The starting design is a 121-residue nanobody against phosphoheptose isomerase from Neisseria meningitidis, sitting on a patch of helices and neighbouring loops. Every structure and binding outcome here comes from computation, not experiment.

Target: MTTLQERVAAHFAESIRAKQEAGKVLVEPTVQAAELMLQCLMNDGKILACGNGGSAADAQHFAAEMTGRFEKERMELAAVALTTDTSALTAIGNDYGFDHVFSKQVRALGRAGDVLVGISTSGNSANVIEAVKAAHERDMHVIALTGRDGGKIAAILKDTDVLLNVPHPRTARIQENHILLIHAMCDCIDSVLLEGM

Starting nanobody: QLQLVETGGGLVKPGGSLRLSCVVSGFGARPSNMAWVRQAPGKELEWVSSIIRILGKTYYEDSVKGRFTISTDNAKNTLYLQMSSLKPEDTAVYYCARLKYVDLQWYYDHWGQGTQVTVSS

This is the structural model for those sequences.
């Protein structure tokens, strides 16, 4: 029998180990993702973000860091979460099916050179898969935040896309790392914008 | 098919002023990341000024700082260079160019044909 105190302590210990393992493989891809977003934003592109449940919160967290700020004052950066328009979500879900709630928005809003940030801890979320396909149809680039083995999403990425796969089986640990990666990308973008030129 | 067309050059006395214009045309074209670059007789191209929309900043080569002002008018799709306190060493062909950001660096990916500015007594 484990106490509640031991259960909580185990969460901290597991989180530390998961971050240590992720850090061995995710530093360079995270820089590549930040550079891809920076190229998009510098050339007047925009970023669209999507995910489900806790990953929907992560998508809008990311968009808020860009349109508002992360830590330092700088010009507004073009990012939109596709997870917040409840009229679009309910109408598309009701009329076309929930697999299409993000992809129809990507087709309506995406332009060549824009970036989709797709977030799926399993790598197998059907509506994120459809969003990735729609982004490719619109000549956008994809940054996929995944977990486990990267799932179907990892398998459909192009060479010009970036995979940020957290190699861990537990959704809670994957999402903790996803928010860390979001913050790290924002910091990289800010450092170039504020120190560049 | 992006097009950049400079106008406003001419002959001016030292201490005088000119305003150069660069009309940006083409599908989806905007004067958002632009530069002025000049070439004096027998010299290499010299960067003069840039405007970078996302940085919200304008940049100037040291010798023109305080005398030249870069700006845009998005309604007219036009980039400007307001030049004042002109000197003989400002004599050059002035080009507008579009900047594109690739691999953490800015490149000139399109150029206008240039407009001549001559500063002499």
């Amino acid at each position: 029998m484990t106490t509640l105190q031991e259960r909580v302590a185990a969460h901290f210990a597991e989180s530390i180990r998961a971050k240590q393992e992720a850090g061995k493989v995710l530093v360079e891809p995270t820089v590549q993702a930040a550079e891809l977003m920076l190229q998009c934003l510098m050339n007047d592109g925009k970023i669209l973000a999507c995910g489900n449940g806790g990953s929907a919160a992560d998508a809008q967290h990311f968009a808020a860091e860009m349109t508002g700020r992360f830590e330092k004052e700088r010009m507004e950066l073009a990012a939109v979460a596709l997870t917040t328009d409840t009229s679009a979500l309910t109408a598309i879900g009701n009329d076309y099916g929930f697999d299409h709630v993000f992809s129809k928005q990507v087709r309506a809003l995406g332009r060549a050179g824009d970036v989709l940030v797709g977030i799926s801890t399993s790598g197998n979320s059907a509506n994120v898969i459809e969003a990735v396909k729609a982004a490719h149809e619109r000549d956008m680039h994809v940054i996929a935040l995944t977990g486990r083995d990267g799932g179907k999403i990892a398998a459909i990425l192009k060479d010009t896309d970036v995979l940020l796969n957290v190699p861990h089986p537990r959704t809670a640990r994957i999402q903790e790392n996803h928010i860390l990666l979001i913050h790290a990308m924002c910091d990289c973008i800010d450092s170039v914008l504020l120190e560049g030129m | 098919q992006l097009q950049l067309v400079e106008t406003g050059g001419g002959l001016v006395k030292p201490g005088g002023s000119l305003r150069l214009s660069c009309v940006v045309s083409g599908f989806g074209a905007r004067p958002s990341n632009m530069a002025w670059v000049r070439q004096a007789p027998g010299k290499e191209l010299e960067w003069v000024s840039s405007i970078i929309r996302i940085l919200g900043k304008t940049y100037y080569e040291d010798s023109v700082k305080g005398r030249f002002t870069i700006s845009t008018d998005n309604a007219k799709n036009t980039l400007y260079l307001q030049m004042s306190s002109l000197k003989p060493e400002d004599t050059a062909v002035y080009y507008c160019a579009r900047l594109k950001y690739v691999d953490l660096q800015w490149y000139y990916d399109h150029w206008g044909q240039g407009t001549q500015v001559t500063v002499s007594s």

Numbering runs sequentially along each chain, not by an antibody scheme. In CDR1, Ser32 hydrogen-bonds to target Asp44, and Asn33 to the backbone of target Met42. In CDR2, Arg53 forms a salt bridge with target Asp44, while Ile54, Leu55 and Tyr59 together cover target Leu41, Met42, Leu77, Leu193 and Met197. In CDR3, Lys100, Tyr101, Leu104 and Trp106 lie along target Glu35, Leu38, Met42, Asn43 and Met197. Each variant is built on, and compared with, the best design so far, which I call the parent sequence.

Incorporating I54Y is predicted to reduce affinity. The tyrosine keeps isoleucine's contacts with target Leu41, Met42 and Leu77 and adds Met75, while binder Arg30 and Leu104 also gain contacts. These additions don't explain the loss.

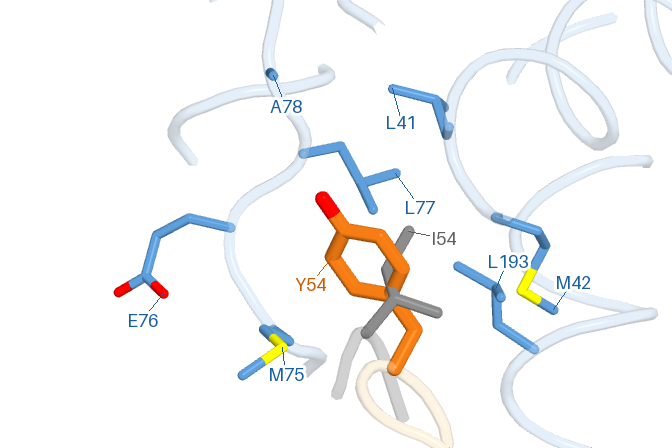
I54Y near target Leu41, Met42, Met75 and Leu77, with the old side chain gray, the new one orange and target residues blue. In every panel, a dashed line is a polar contact in that particular model; some don't hold up in repeat predictions, and the text doesn't count them.

Next is the binder carrying N33F, L55V and Y101Q, which is predicted to fall far below the parent sequence. No reliable pose emerges. Losing the Asn33 hydrogen bond and trimming hydrophobic surface at binder positions 55 and 101 could each contribute.

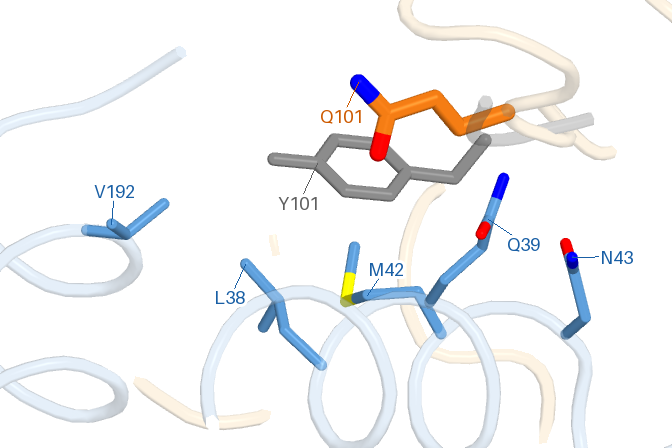
Y101Q near target Leu38, Gln39, Met42 and Asn43.

I54V, G56L and Y101I leave the modelled hold on the target looser. Binder Val54 trades target Leu41 and Leu77 for Leu193, and binder Leu56 settles against target Met75. Binder Ile101 gains target Gln39 and Met197 but loses Leu38. The new contacts may be poor substitutes for the old ones.

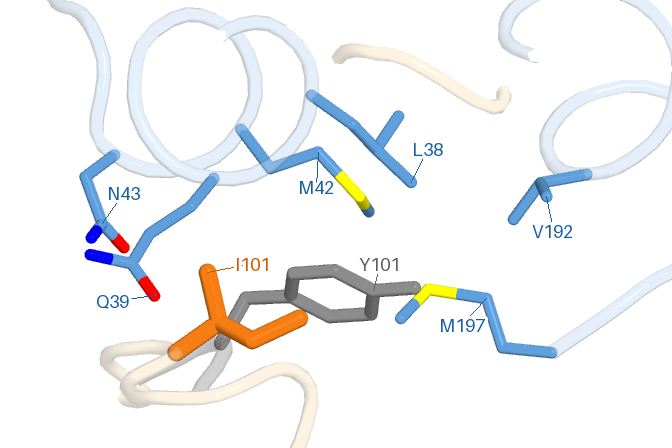
Y101I near target Leu38, Gln39, Met42 and Met197.

Y101H makes predicted binding far weaker. Tyrosine lies against target Leu38 and Met42, with a backbone hydrogen bond to Asn43, but with histidine the binder cannot be placed reliably. A smaller, more polar ring probably suits this greasy surface poorly.

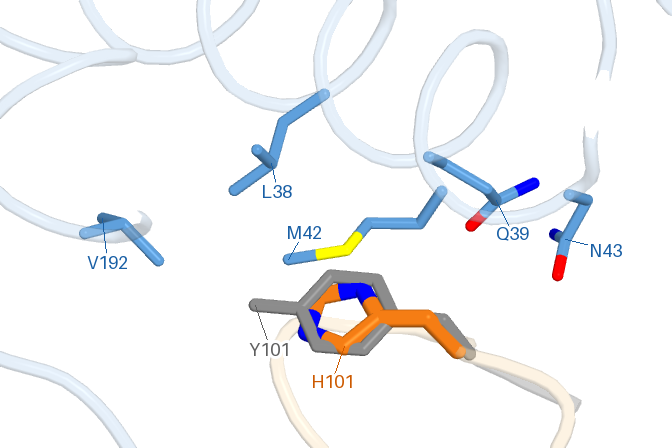
Y101H near target Leu38, Met42 and Asn43.

Incorporating W106I is expected to lower affinity. Tryptophan spans target Met42 and Met197, whereas isoleucine finds no lasting contact, and binder Tyr101 also loses target Leu38. The broad indole may both cover the methionines and brace CDR3.

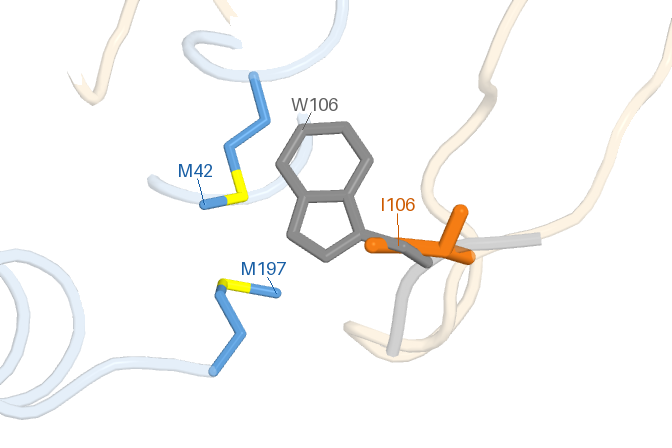
W106I with target Met42 and Met197.

The binder carrying L104M outperforms the parent sequence in predicted binding. Leucine rests only against target Glu35, while methionine also reaches Leu38 and Val192. Its longer, flexible chain seems to fit the edge of the hydrophobic patch. This variant becomes the parent sequence.

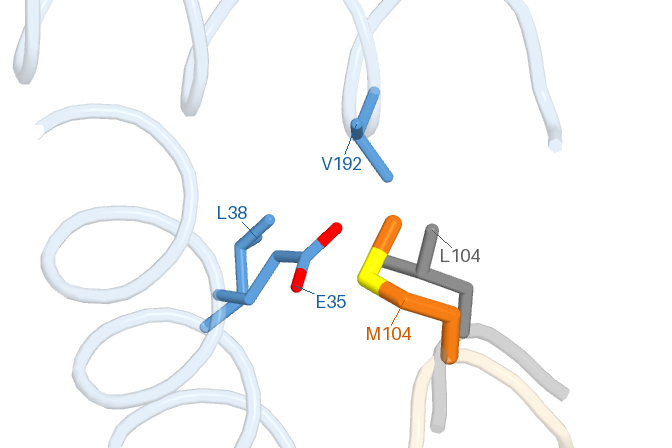
L104M with target Glu35, Leu38 and Val192.

R53K, Y101F and V102E leave the computed hold about as it was. Lysine preserves the salt bridge to target Asp44. In the parent sequence, Tyr101 now meets target Leu38, Gln39, Met42 and Met197, and phenylalanine keeps all but Gln39. Glutamate, like valine, only grazes target Gln39. Ties like this are not carried forward.

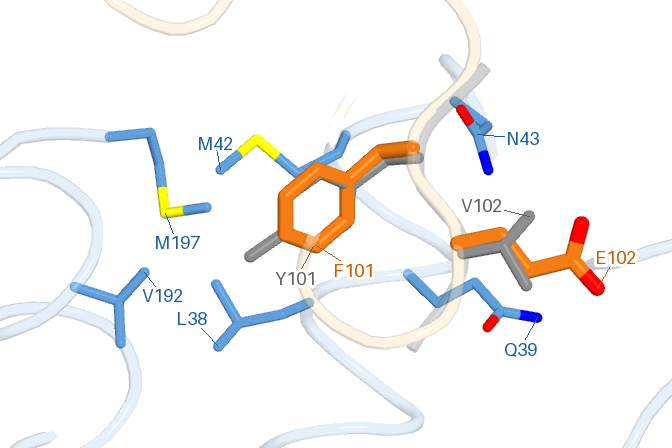
Y101F and V102E near target Leu38, Gln39 and Met42.

K100I, M104L and D109S make predicted binding essentially no different. Binder Ile100 only brushes target Asn43, binder Leu104 gives up target Leu38 and Val192, and binder position 109 stays off the interface. New contacts from binder Arg53, Ile54 and Lys57 may offset losing the methionine.

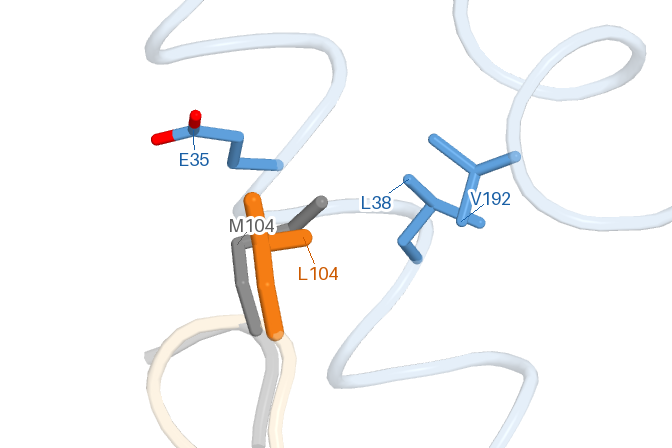
M104L with target Glu35, Leu38 and Val192.

Incorporating Y101F alone is not expected to alter affinity. Phenylalanine covers the same target residues and keeps the backbone hydrogen bond to target Asn43, so the tyrosine hydroxyl appears dispensable.

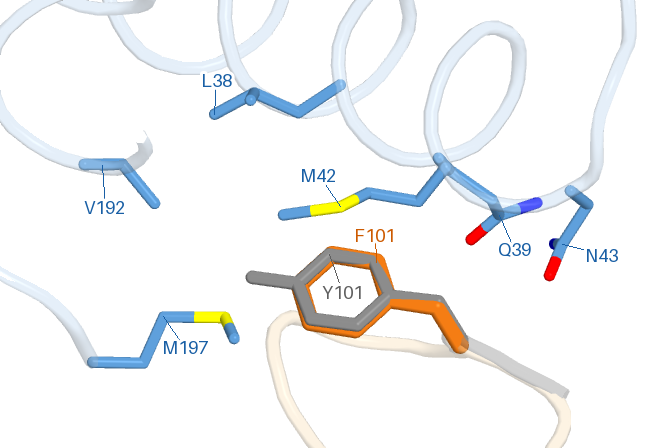
Y101F near target Leu38, Met42, Asn43 and Met197.

Next is the binder carrying K100R, which roughly matches the parent sequence in modelled binding. Both long, positively charged side chains lie against target Asn43, and arginine finds no new partner.

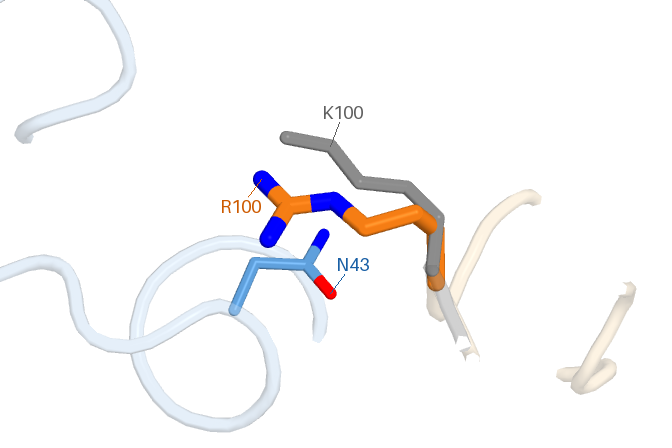
K100R with target Asn43.

R53K leaves the predicted hold much as it was. Either side chain forms the salt bridge with target Asp44, suggesting that this contact doesn't depend on arginine's particular shape.

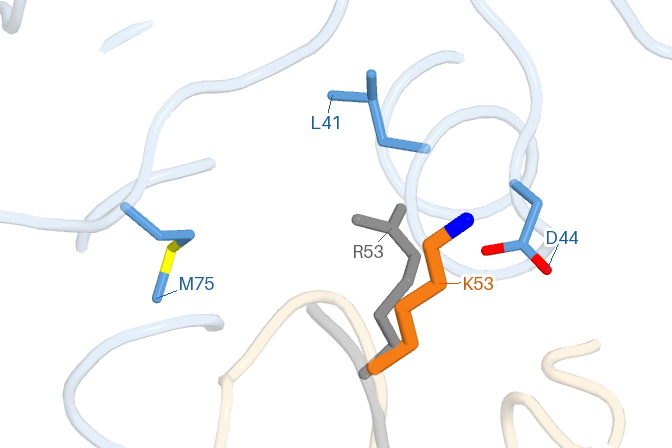
R53K with target Leu41, Asp44 and Met75.

I54M, Y101G and D103H make computed binding far weaker, with no dependable pose to inspect. Glycine removes the ring covering target Leu38 and Met42, making it a plausible suspect. However, binder Ile54 also supplied hydrophobic contact, and the backbone of binder Asp103 bonded to target Gln39, so blame can't be assigned.

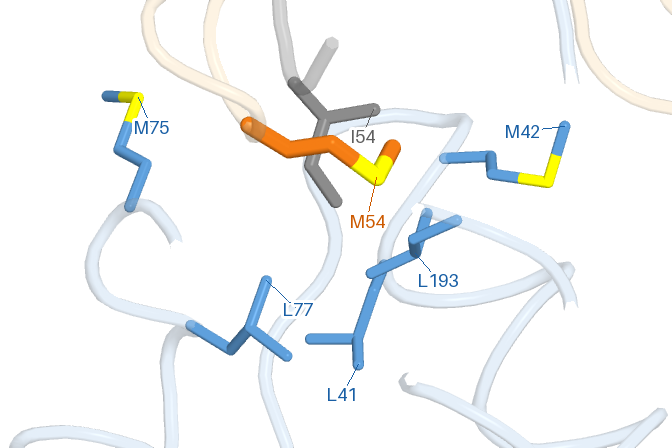
I54M near target Leu41, Met42 and Leu77.

Incorporating K100A, V102T and M104Y is predicted to reduce affinity. Alanine nearly loses touch with target Asn43, while threonine gains a hydrogen bond to target Gln39. Tyrosine bonds to target Glu35 and meets Met197, but abandons Leu38 and Val192. The new hydrogen bonds apparently don't repay the lost packing.

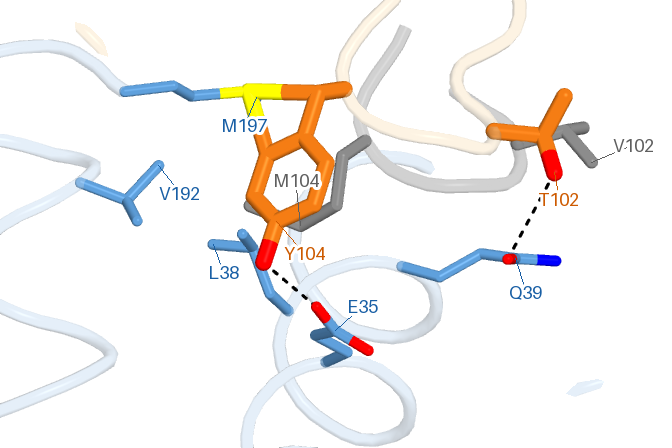
M104Y and V102T near target Glu35, Leu38, Gln39 and Val192.

The variant carrying L55N, Y101F and M104R is predicted to bind about as well as the parent sequence. Asparagine loses target Leu193, and phenylalanine loses target Gln39 and Met197. Arginine exchanges target Leu38 and Val192 for salt bridges with Glu35 and Glu195, while binder Arg30 pairs with target Asp44. Charge pairing may make up for the reduced hydrophobic contact.

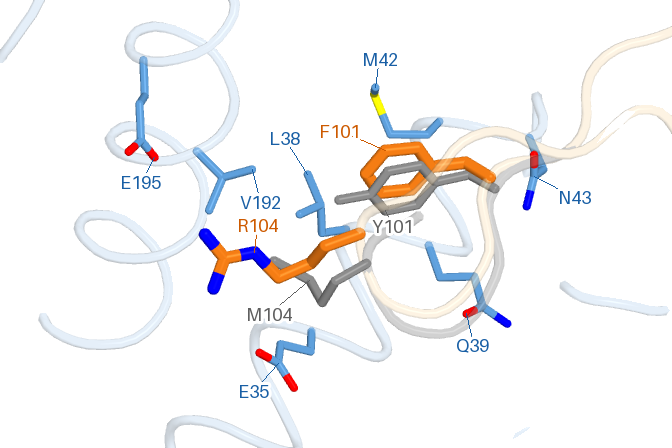
Y101F and M104R near target Glu35, Leu38, Met42 and Glu195.

R30N, Y101F and V102D leave the modelled hold looser. Binder position 30 goes from no stable contact to skimming target Asp44, phenylalanine keeps tyrosine's contacts, and aspartate stays at the fringe of target Gln39. Y101F was neutral alone, which points toward the other changes, but the contacts offer no explanation.

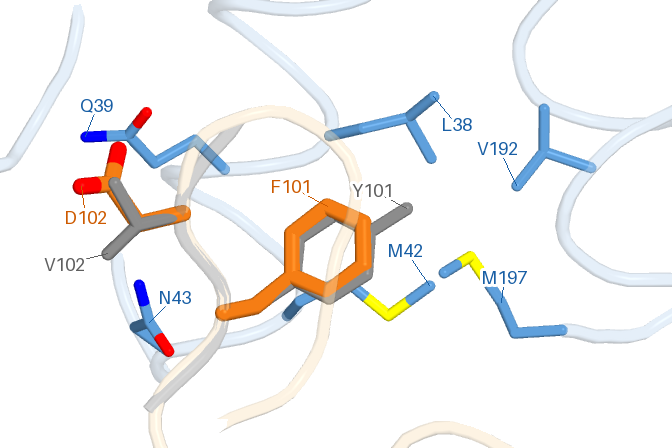
Y101F and V102D near target Leu38, Gln39 and Met42.

K100R, Y101F and V102E make predicted binding slightly stronger. Arginine still lies against target Asn43, the ring covers the same patch, and glutamate just brushes target Gln39. K100R and Y101F were each neutral alone, and V102E appeared in an earlier tie, so the small gain may need the combination. All three enter the parent sequence.

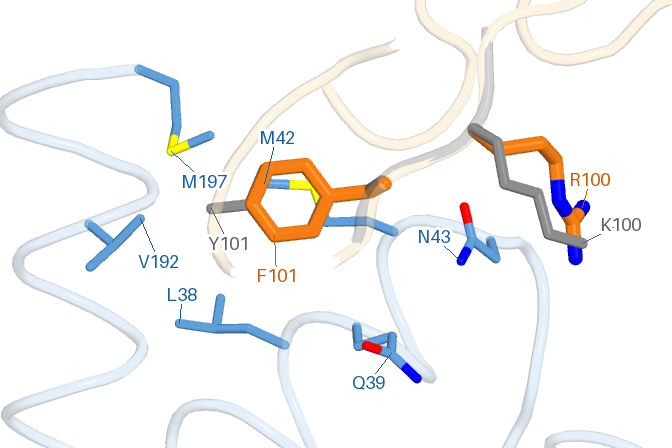
Y101F and K100R near target Leu38, Met42 and Asn43.

Incorporating S32Y, L55F and M104H is expected to cut affinity sharply. Tyrosine still touches target Asp44 but lacks serine's hydrogen bond. Histidine retains only a faint contact with target Glu35, and binder Phe101 loses target Leu38. These losses seem to outweigh the gains, including the fuller contact of binder Phe55 with target Met42, Leu193 and Met197.

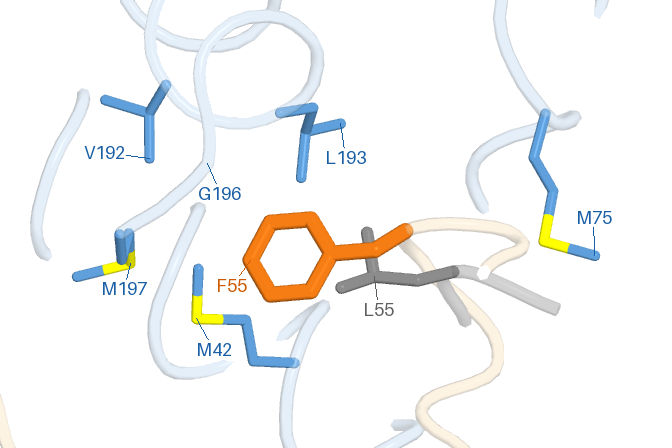
L55F near target Met42, Leu193 and Met197.

Next is the binder carrying G56E, which slightly outperforms the parent sequence in computed binding. Glycine made no lasting contact, and glutamate sits near target Glu76, where like charges would ordinarily repel. The contacts don't account for the gain, but the change is carried forward.

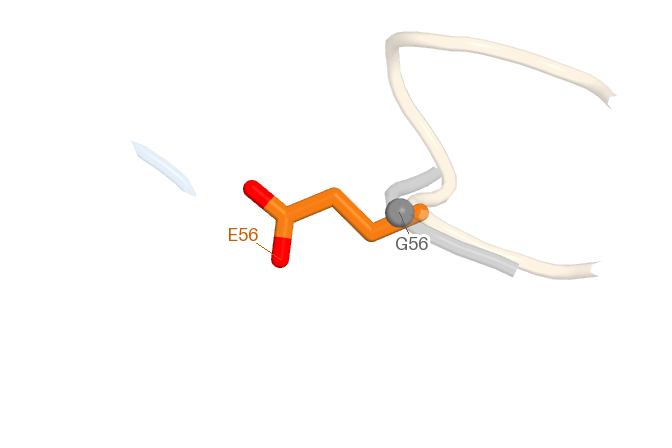
G56E, with no target residue close enough to be drawn.

R53H, I54F and Y59R leave the predicted hold about as it was. Histidine replaces the salt bridge to target Asp44 with a hydrogen bond, and phenylalanine adds target Leu193 to isoleucine's contacts. Binder position 59 has no steady partner before or after. Extra packing may balance the lost charge pair, and the parent sequence stays.

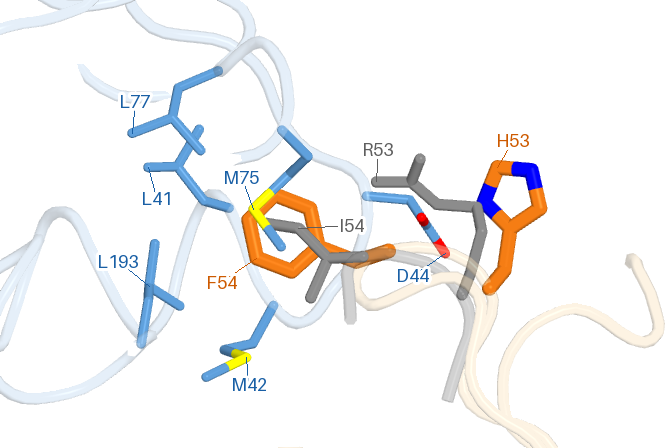
I54F and R53H near target Leu41, Met42, Asp44 and Leu193.

The best design overall carries G56E, K100R, Y101F, V102E and L104M. It is predicted to bind far better than the starting design, with moderate confidence in the modelled interface.

Final nanobody: QLQLVETGGGLVKPGGSLRLSCVVSGFGARPSNMAWVRQAPGKELEWVSSIIRILEKTYYEDSVKGRFTISTDNAKNTLYLQMSSLKPEDTAVYYCARLRFEDMQWYYDHWGQGTQVTVSS

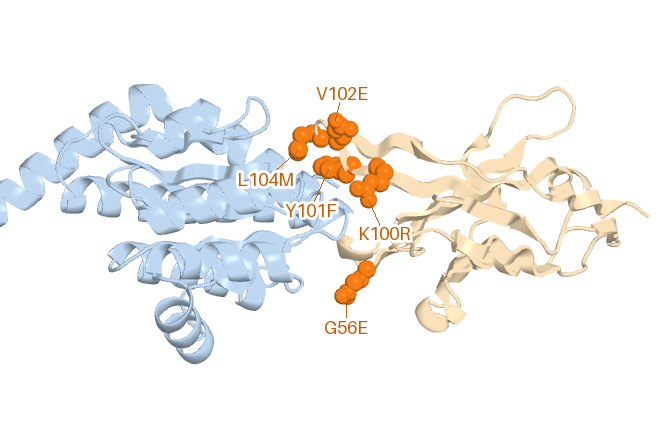
The final complex, with the target pale blue, the binder pale orange and side chains that differ from the start as orange spheres.

For this target, the predictions favor hydrophobic cover around its Leu38 and Met42, with polar partners for its Asn43 and Asp44. In the binder's CDR3, that means phenylalanine or tyrosine at 101, tryptophan at 106 and methionine at 104, the clearest single gain. Lysine or arginine serves at 100. In CDR1 and CDR2, they favor keeping the hydrogen bonds of Ser32 and Asn33, arginine or lysine at 53 for target Asp44, and Ile54 against target Leu41, Met42 and Leu77. Glutamates at binder positions 56 and 102 come with small, unexplained gains, the latter only in combination.

The changes to avoid on the binder are histidine at 101, isoleucine at 106 and tyrosine at 54, each of which weakens predicted binding alone. Every variant with a nonaromatic residue at 101 also fares worse, though always alongside other changes. Extra contacts alone are a poor guide, since several variants gain them and still lose predicted affinity.